The target was a putative signal peptide protein from Planctomycetota.

Target sequence: MSIRLFAIAIAAACLMTAEASAQVTASSYSNGGTAISTASGRGNTRLNASSYATNGGYARADMRGSGRNGGFASGNSTAYANGGVAISQGRSHANGWGARSHANSRAVTHGGFSRSSSTAKALGNWSNARANSTANSWFGRSSTSRARAVDRRYSPPSSTAPVQNAVMPW

Starting minibinder sequence: DRHHPDVDRELFFENADGRLTARARLLADSAPATVRVVVSSGGRRVRATLPLSRRRPRRTVVIDLRRFGSRVVRANRPVTD

A model of the two together, with the target as the first chain:
């Protein structure tokens, strides 16, 4: 067996181990219209939804994932609008001992409105949830960001469910 | 081994024409939590600490961001003890 074939087999095995989870990606683009992307999945999943709208359009991205039996659910949702509306929502849910749940949502607009929401629930002993939400309305009128995280820990400190809100009016 | 109570809290920030509304709430049956809002610009820093408990599960702060020049609002992690 050549050294190159052995190295390929090791990399493939590591990739297969790292890819024990499913990946779901959705993306959309619109010039002046509506761009909507939705990514959803169950099991140990990594989800990405992104939407991009220009010329005063509407961009919406949604991510929803779940995991079980000490698994994880992780996802990113991103909406970007130039001159229009950006709305992003991420929801992540994991159950079981040592469950991990991560939801990241970002909405950015220039000259319009943005809204971002993230919810991460990790239900089970030694669980960890992280919900990050960011809404930026550069040179716009309004931005709204909401985040909720639920987890359970056995050791101090008990919670690491950070929430991030960055608002850039004007 | 031991069961710790869940921490379940929600943060909401809204900036409308330079008026920041920061709301934090503790959801039912959650352990107490503290939320910290930091606004900083040009070396100035304003902090609001929002302790949440069963007796005071909701807190709201309104801040005029135009007075500070900063447009970044950061939420802190809960502090437990």
């Amino acid at each position: 067996m050549s050294i190159r074939l052995f190295a390929i087999a090791i990399a493939a095995a590591c990739l297969m181990t790292a890819e024990a989870s499913a990946q779901v990606t959705a993306s959309s683009y619109s010039n002046g219209g509506t761009a909507i992307s939705t990514a959803s999945g169950r099991g140990n999943t990594r989800l990405n939804a992104s939407s991009y709208a220009t010329n005063g359009g509407y961009a919406r991205a949604d991510m929803r994932g779940s995991g079980r039996n000490g698994g994880f659910a992780s996802g990113n949702s991103t909406a970007y609008a130039n001159g229009g509306v950006a709305i992003s929502q991420g929801r992540s849910h994991a159950n079981g001992w040592g469950a991990r749940s991560h939801a990241n949502s970002r909405a950015v607009t220039h000259g319009g409105f943005s809204r971002s929401s993230s919810t991460a629930k990790a239900l089970g002993n030694w669980s960890n949830a992280r919900a990050n939400s960011t809404a930026n309305s550069w040179f716009g009128r309004s931005s709204t960001s909401r985040a909720r995280a639920v987890d359970r820990r056995y050791s101090p400190p008990s919670s690491t469910a950070p929430v991030q809100n960055a608002v850039m009016p004007w | 081994d031991r069961h710790h109570p869940d921490v379940d809290r929600e943060l909401f920030f809204e900036n409308a024409d330079g008026r920041l509304t920061a709301r934090a709430r503790l959801l039912a049956d959650s352990a107490p939590a503290t939320v910290r809002v930091v606004v900083s610009s040009g070396g100035r820093r304003v902090r609001a600490t929002l302790p949440l408990s069963r007796r005071r599960p909701r807190r709201t702060v309104v801040i005029d961001l135009r007075r500070f020049g900063s447009r970044v609002v950061r939420a802190n992690r809960p502090v437990t003890d």

All structures and outcomes described here were computed, and none was measured.

The first variant, L11V+E14R, outperformed the starting design in silico. Both mutations lay in the binder's first strand. Val11 kept the backbone hydrogen bond to target Ala147 but lost leucine's packing against target Val163, while binder residue 14 only grazed the target before and after. The pose shifted, and binder Arg9 lost a hydrogen bond to the backbone of target Ala161. These contacts did not explain the gain. The variant became the running best.

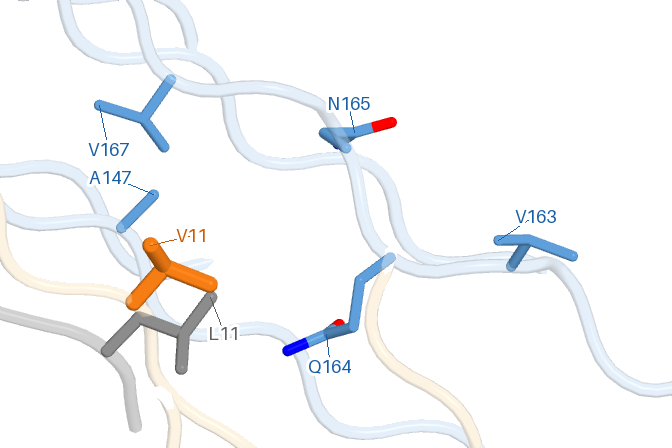
L11V near target Ala147 and Val163, with the old side chain in gray, the new one in orange and target residues in blue. Throughout, dashed lines are the polar contacts of just the one model drawn; the text goes by what most predictions agree on, which may be fewer bonds.

F13L+T34I+L65V was predicted to bind far more weakly than the running best. Binder Phe13 had rested against target Val167, and Leu65, in a binder loop, against target Trp170; binder Thr34 had no lasting contact. The variant could not be placed reliably on the target. Shrinking two hydrophobic side chains may have removed useful packing, but their effects could not be separated.

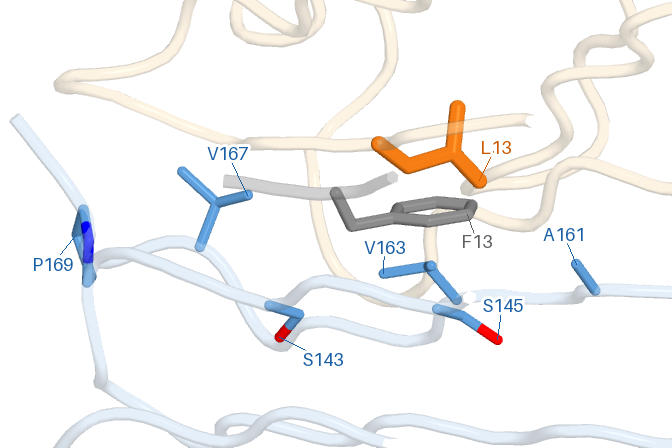
F13L beside target Ser145, Val163 and Val167.

R9V+L27V+P32I also underperformed in silico by a wide margin. Binder Arg9 had paired through its backbone with target Ala149, and second-strand Leu27 had leaned on target Arg148, whereas binder Pro32 made no steady contact. No dependable complex emerged, so lost packing and a disturbed binder fold both remained possible causes.

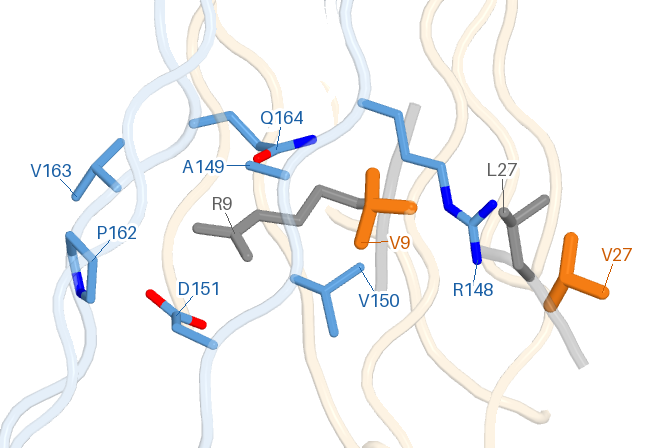
R9V and L27V, laid onto the earlier design's pose, near target Arg148, Ala149 and Asp151.

Much weaker binding was predicted for R9P+F12H+F13W. All three mutations fell in the binder's first strand, where Phe12 had contacted target Thr144 and residues 9 and 13 had made backbone hydrogen bonds to target Ala149 and Ser145. The new arrangement was uncertain. Proline lacks the amide hydrogen used in strand pairing, which made it a plausible cause, although the polar histidine or bulky tryptophan could have contributed.

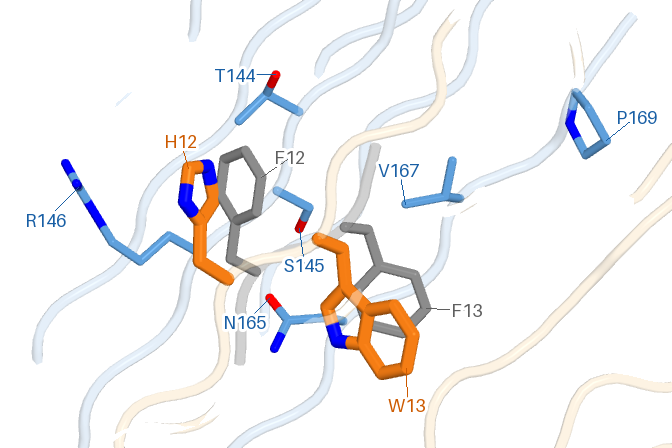
F13W and F12H near target Thr144, Ser145 and Val167.

The variant P5D+D17K+V35Q underperformed in silico. In the binder's loops, Pro5 had made a backbone hydrogen bond with target Arg153 and Asp17 had brushed target Arg141; binder Val35, in the third strand, had no stable target partner. Lysine near an arginine might have been repulsive, but without a reliable pose this remained conjecture. The running best still carried only L11V+E14R.

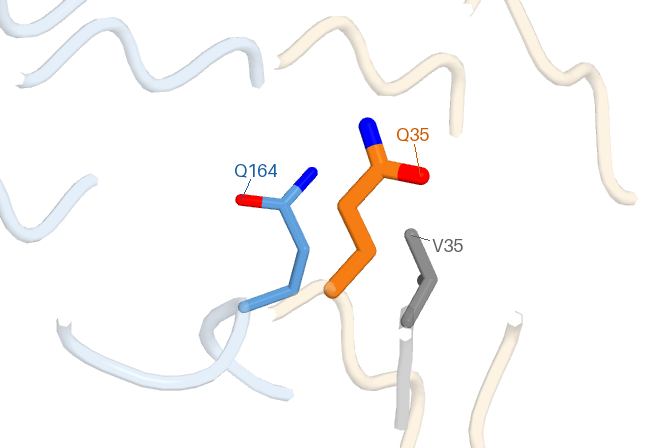
V35Q, superimposed on the earlier design's pose, with target Gln164.

N15L on its own was predicted to bind more tightly. Binder residue 15 kept its backbone hydrogen bond to target Ser143, while its packing moved from target Pro169 to Asn165 and Val167. As the pose shifted, binder Asp6 and Phe13 gained contacts with target Val150 and Val163, respectively, and binder Val73 paired with the backbone of target Asn165. Leucine probably suited this partly nonpolar patch better than a polar amide did. N15L joined the running best.

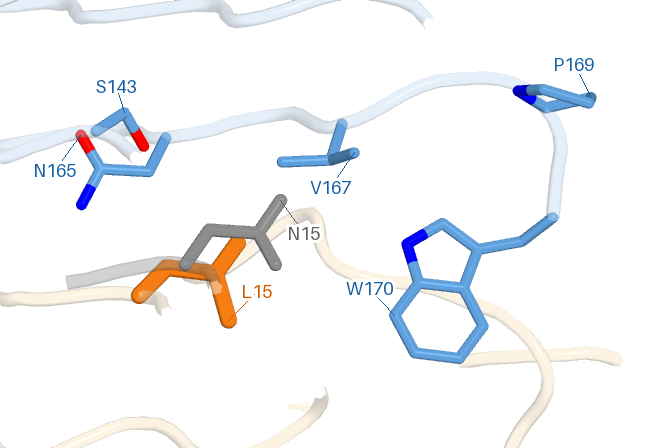
N15L among target Ser143, Asn165, Val167 and Pro169.

For D8N+L27F+A33S, predicted binding was weaker. Binder Asp8 had formed a salt bridge with target Arg148, which neutral Asn8 replaced with a hydrogen bond. Binder Phe27 lay against that arginine as leucine had, and residue 33 still had no steady contact. Elsewhere, binder Val73 and Ala75 lost their backbone bonds to target Asn165 and Val163. Either the missing charge pair or the reduced strand pairing could have accounted for the decline.

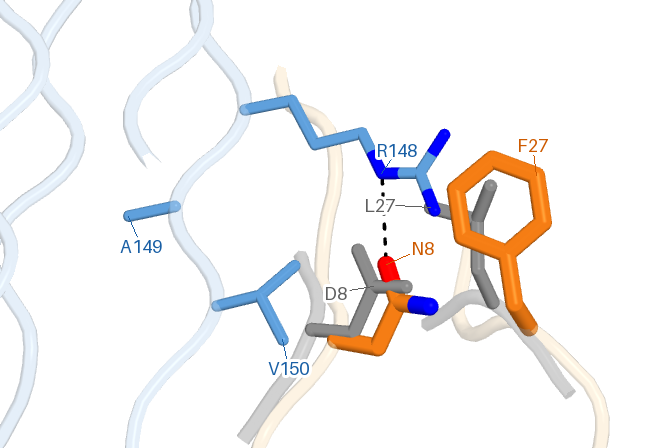
D8N and L27F beside target Arg148 and Val150.

R9E+L65S+A75L heavily underperformed the running best in silico. Binder Arg9 had by then acquired several contacts, including a salt bridge with target Asp151, which glutamate would be expected to repel. Serine removed the binder's hydrophobic side chain beside target Trp170, and leucine added bulk where the binder's sixth strand paired with target Val163. With no trustworthy model of the complex, these explanations could not be distinguished.

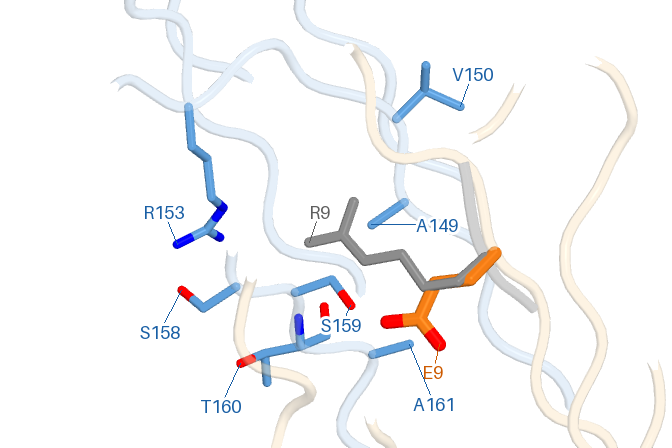
R9E, laid onto the earlier design's pose, near target Ala149, Arg153 and Ser159.

R2H+E10D+A75P was likewise predicted to bind far more weakly, and its placement was unresolved. Binder Arg2 had no regular partner, but Glu10 had lain against target Arg146 and Arg148, forming a salt bridge with the former. Aspartate kept the charge with a shorter reach, while proline at binder position 75 may have interrupted backbone pairing with target Val163. None of these mutations was retained.

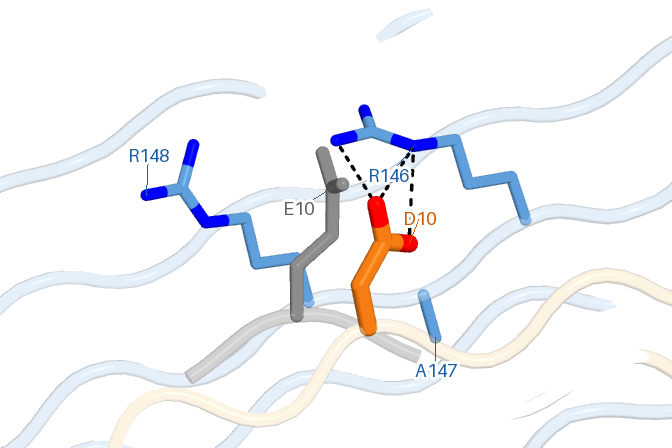
E10D next to target Arg146, Ala147 and Arg148.

R9H+F13A+R77L outperformed the running best in silico by a large margin. Binder His9 kept only the backbone bond to target Ala149, giving up arginine's salt bridge with target Asp151 but also its closeness to the like-charged target Arg153. Binder Ala13 stayed paired with target Ser145, and its backbone gained a hydrogen bond to target Asn165. Binder Arg77 had scarcely reached the target, whereas Leu77 both paired with and packed against target Val163, previously contacted by binder Phe13.

The pose shifted and the sixth strand changed register, so that binder Val73 and Ala75 now paired with target Val167 and Asn165. Binder Val7, Val11 and Val72 gained packing against target Asp151, Val163 and Met168, respectively. Removing the phenyl ring may have made room for this arrangement, although no mutation could be credited alone. All three were carried forward.

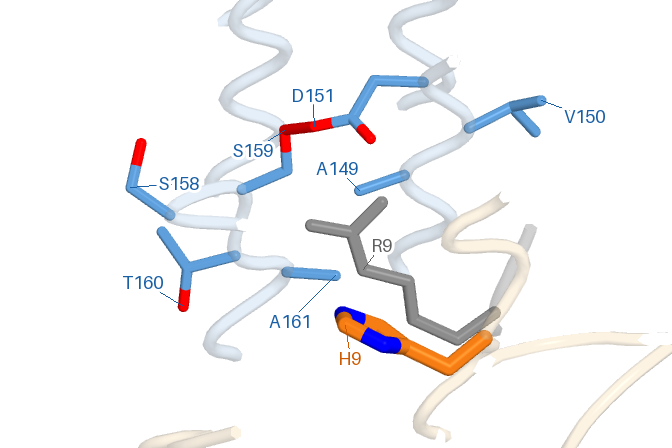
R9H near target Ala149, Asp151 and Ser159.

A13S+G69F left predicted binding about the same. Binder Ser13 preserved alanine's backbone bonds and added a hydrogen bond to target Asn165. In a binder loop, Phe69 lost the backbone hydrogen bond that glycine had made to target Trp170 and only skimmed that residue. The effects may have cancelled, or both may have been small. The running best was unchanged.

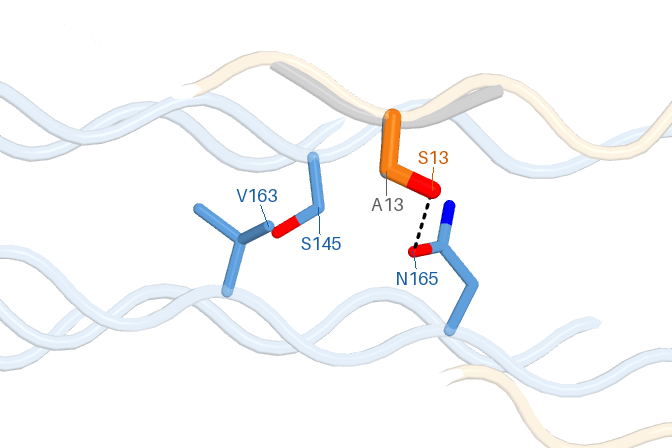
A13S with target Ser145, Val163 and Asn165.

The combination A16L+R71F+A75N underperformed in silico. Binder Leu16 contacted target Ser142 as alanine had, and binder Phe71 gained packing against target Val167, but Asn75 lost the backbone pairing with target Asn165. Binder Asp17 gained a backbone bond and a salt bridge with target Arg141, while binder Asp6 lost its salt bridge with target Arg152 and Val7 its packing against target Asp151. The new contacts apparently did not compensate for those lost.

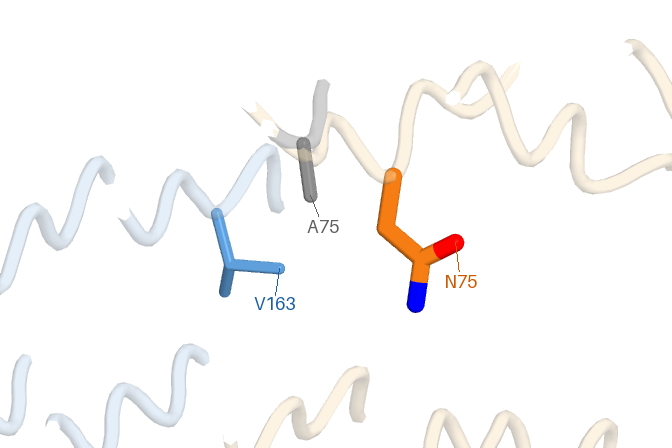
A75N near target Val163, with the old binder laid onto the new pose.

With E10K+A13S+A75K, the binder was predicted to bind much more weakly, and no clear binding mode remained. Lys10 put a positive charge where binder Glu10 had met target Arg146 and Arg148, and Lys75 put a long, charged side chain where the binder paired with target Asn165. Because A13S had been tolerated alongside G69F, the lysines were the likelier causes.

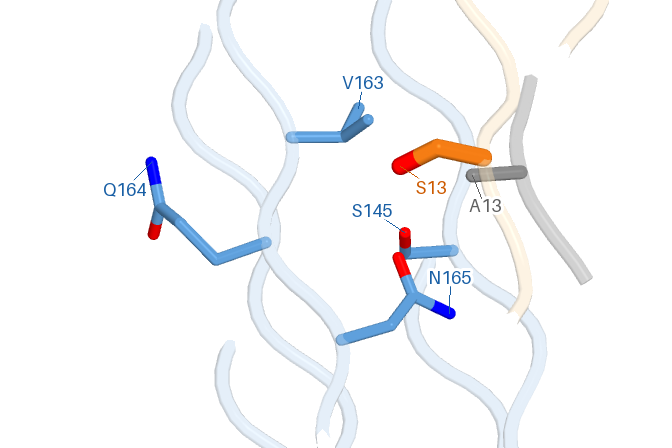
A13S, overlaid on the earlier design's pose, near target Ser145 and Asn165.

The single mutation A13H greatly underperformed in silico. The backbone of binder Ala13 had bonded to target Ser145 and Asn165, and the histidine variant could not be positioned with confidence. Phenylalanine had occupied this site in earlier poses, so a ring was not excluded in every setting. More probably, the rearranged interface left too little room for one, or accommodated histidine's polar ring poorly.

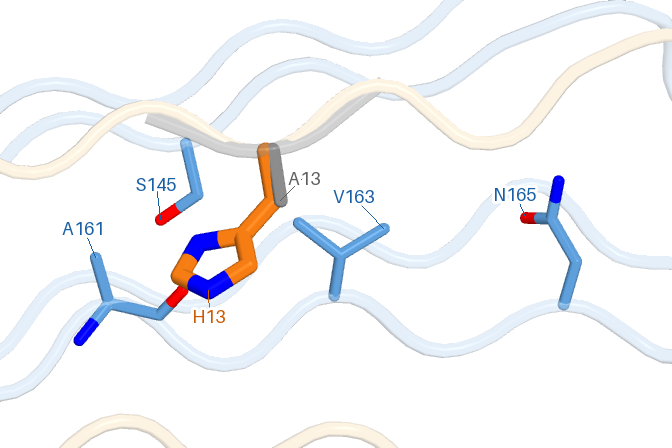
A13H beside target Ser145, Val163 and Asn165.

Predicted binding was far weaker for L15E+A75R. Binder Glu15 held the backbone bond to target Ser143 but lost leucine's packing against target Asn165, Ala166 and Val167, and binder Arg75 no longer paired with the target. In the shifted pose, binder Leu27 gained contact with target Arg148, while binder Val7 and Val72 lost their packing against target Asp151 and Met168. The result fitted a hydrophobic preference at position 15, although A75R may have shared responsibility.

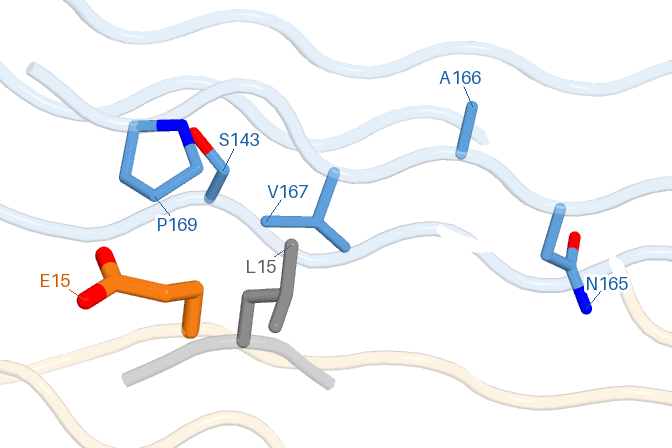
L15E among target Ser143, Asn165, Ala166 and Val167.

P5Y+D81E performed on a par with the running best in silico. Both mutations lay in loops near the binder's ends. Pro5 had grazed target Tyr154 and Tyr5 grazed target Asp151, while either acid at binder position 81 made only glancing contact around target Ser159. Such marginal contacts probably contributed little, and neither mutation was kept.

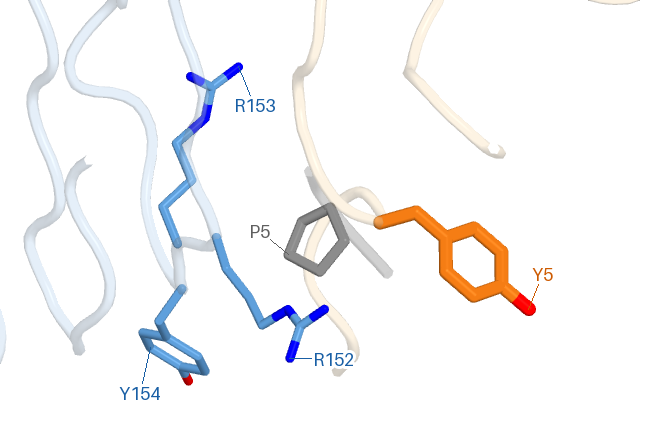
P5Y near target Arg152, Arg153 and Tyr154.

F12Q+L65I+L77P underperformed sharply in silico and gave no dependable pose. Binder Phe12 had rested on target Thr144, while binder Leu65 by then had only slight contact with target Trp170. Proline at binder position 77 could have disrupted both backbone pairing and packing with target Val163, though loss of the aromatic ring at position 12 may also have mattered.

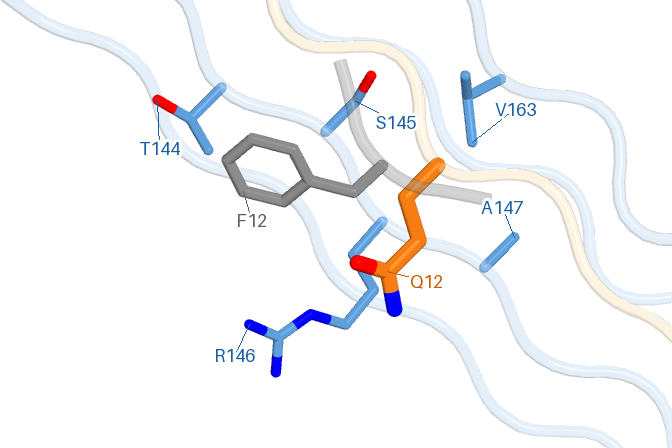
F12Q, laid onto the earlier design's pose, beside target Thr144, Ser145 and Arg146.

The best design overall carried R9H+L11V+F13A+E14R+N15L+R77L. It was predicted to bind far more tightly than the starting design, and its interface was modelled with confidence.

Final sequence: DRHHPDVDHEVFARLADGRLTARARLLADSAPATVRVVVSSGGRRVRATLPLSRRRPRRTVVIDLRRFGSRVVRANLPVTD

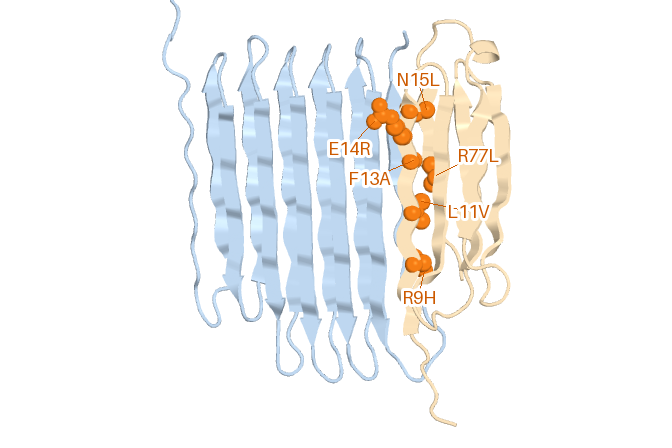
The whole final complex, with the target in pale blue, the binder in pale orange and side chains that differ from the start as orange spheres.

The predictions favored a binder that paired backbone to backbone with two target strands. Binder residues 7, 9, 11, 13 and 15 paired with target Asp151, Ala149, Ala147, Ser145 and Ser143, while binder residues 73, 75 and 77 paired with target Val167, Asn165 and Val163. Along the first strand, the acidic binder residues Asp6, Asp8 and Glu10 complemented target Arg152, Arg148 and Arg146.

Hydrophobic side chains were favored against the target stretch from Val163 to Met168. The clearest case was binder Leu15, whose benefit was seen in isolation; binder Val11, Val72 and Leu77 also packed there, and Phe12 covered target Thr144 on the other strand. In the final pose, small residues suited binder position 13, where alanine was retained and serine appeared tolerable, and position 75, where every variant replacing alanine underperformed in silico.

The predictions argued most directly against histidine at binder position 13. They also disfavored proline at the paired positions 9, 75 and 77, a charged residue at 15, and neutralizing Asp8 or shortening or reversing the charge of Glu10. These cautions, like the preference for Ala75, were less certain because they came from variants carrying several mutations at once.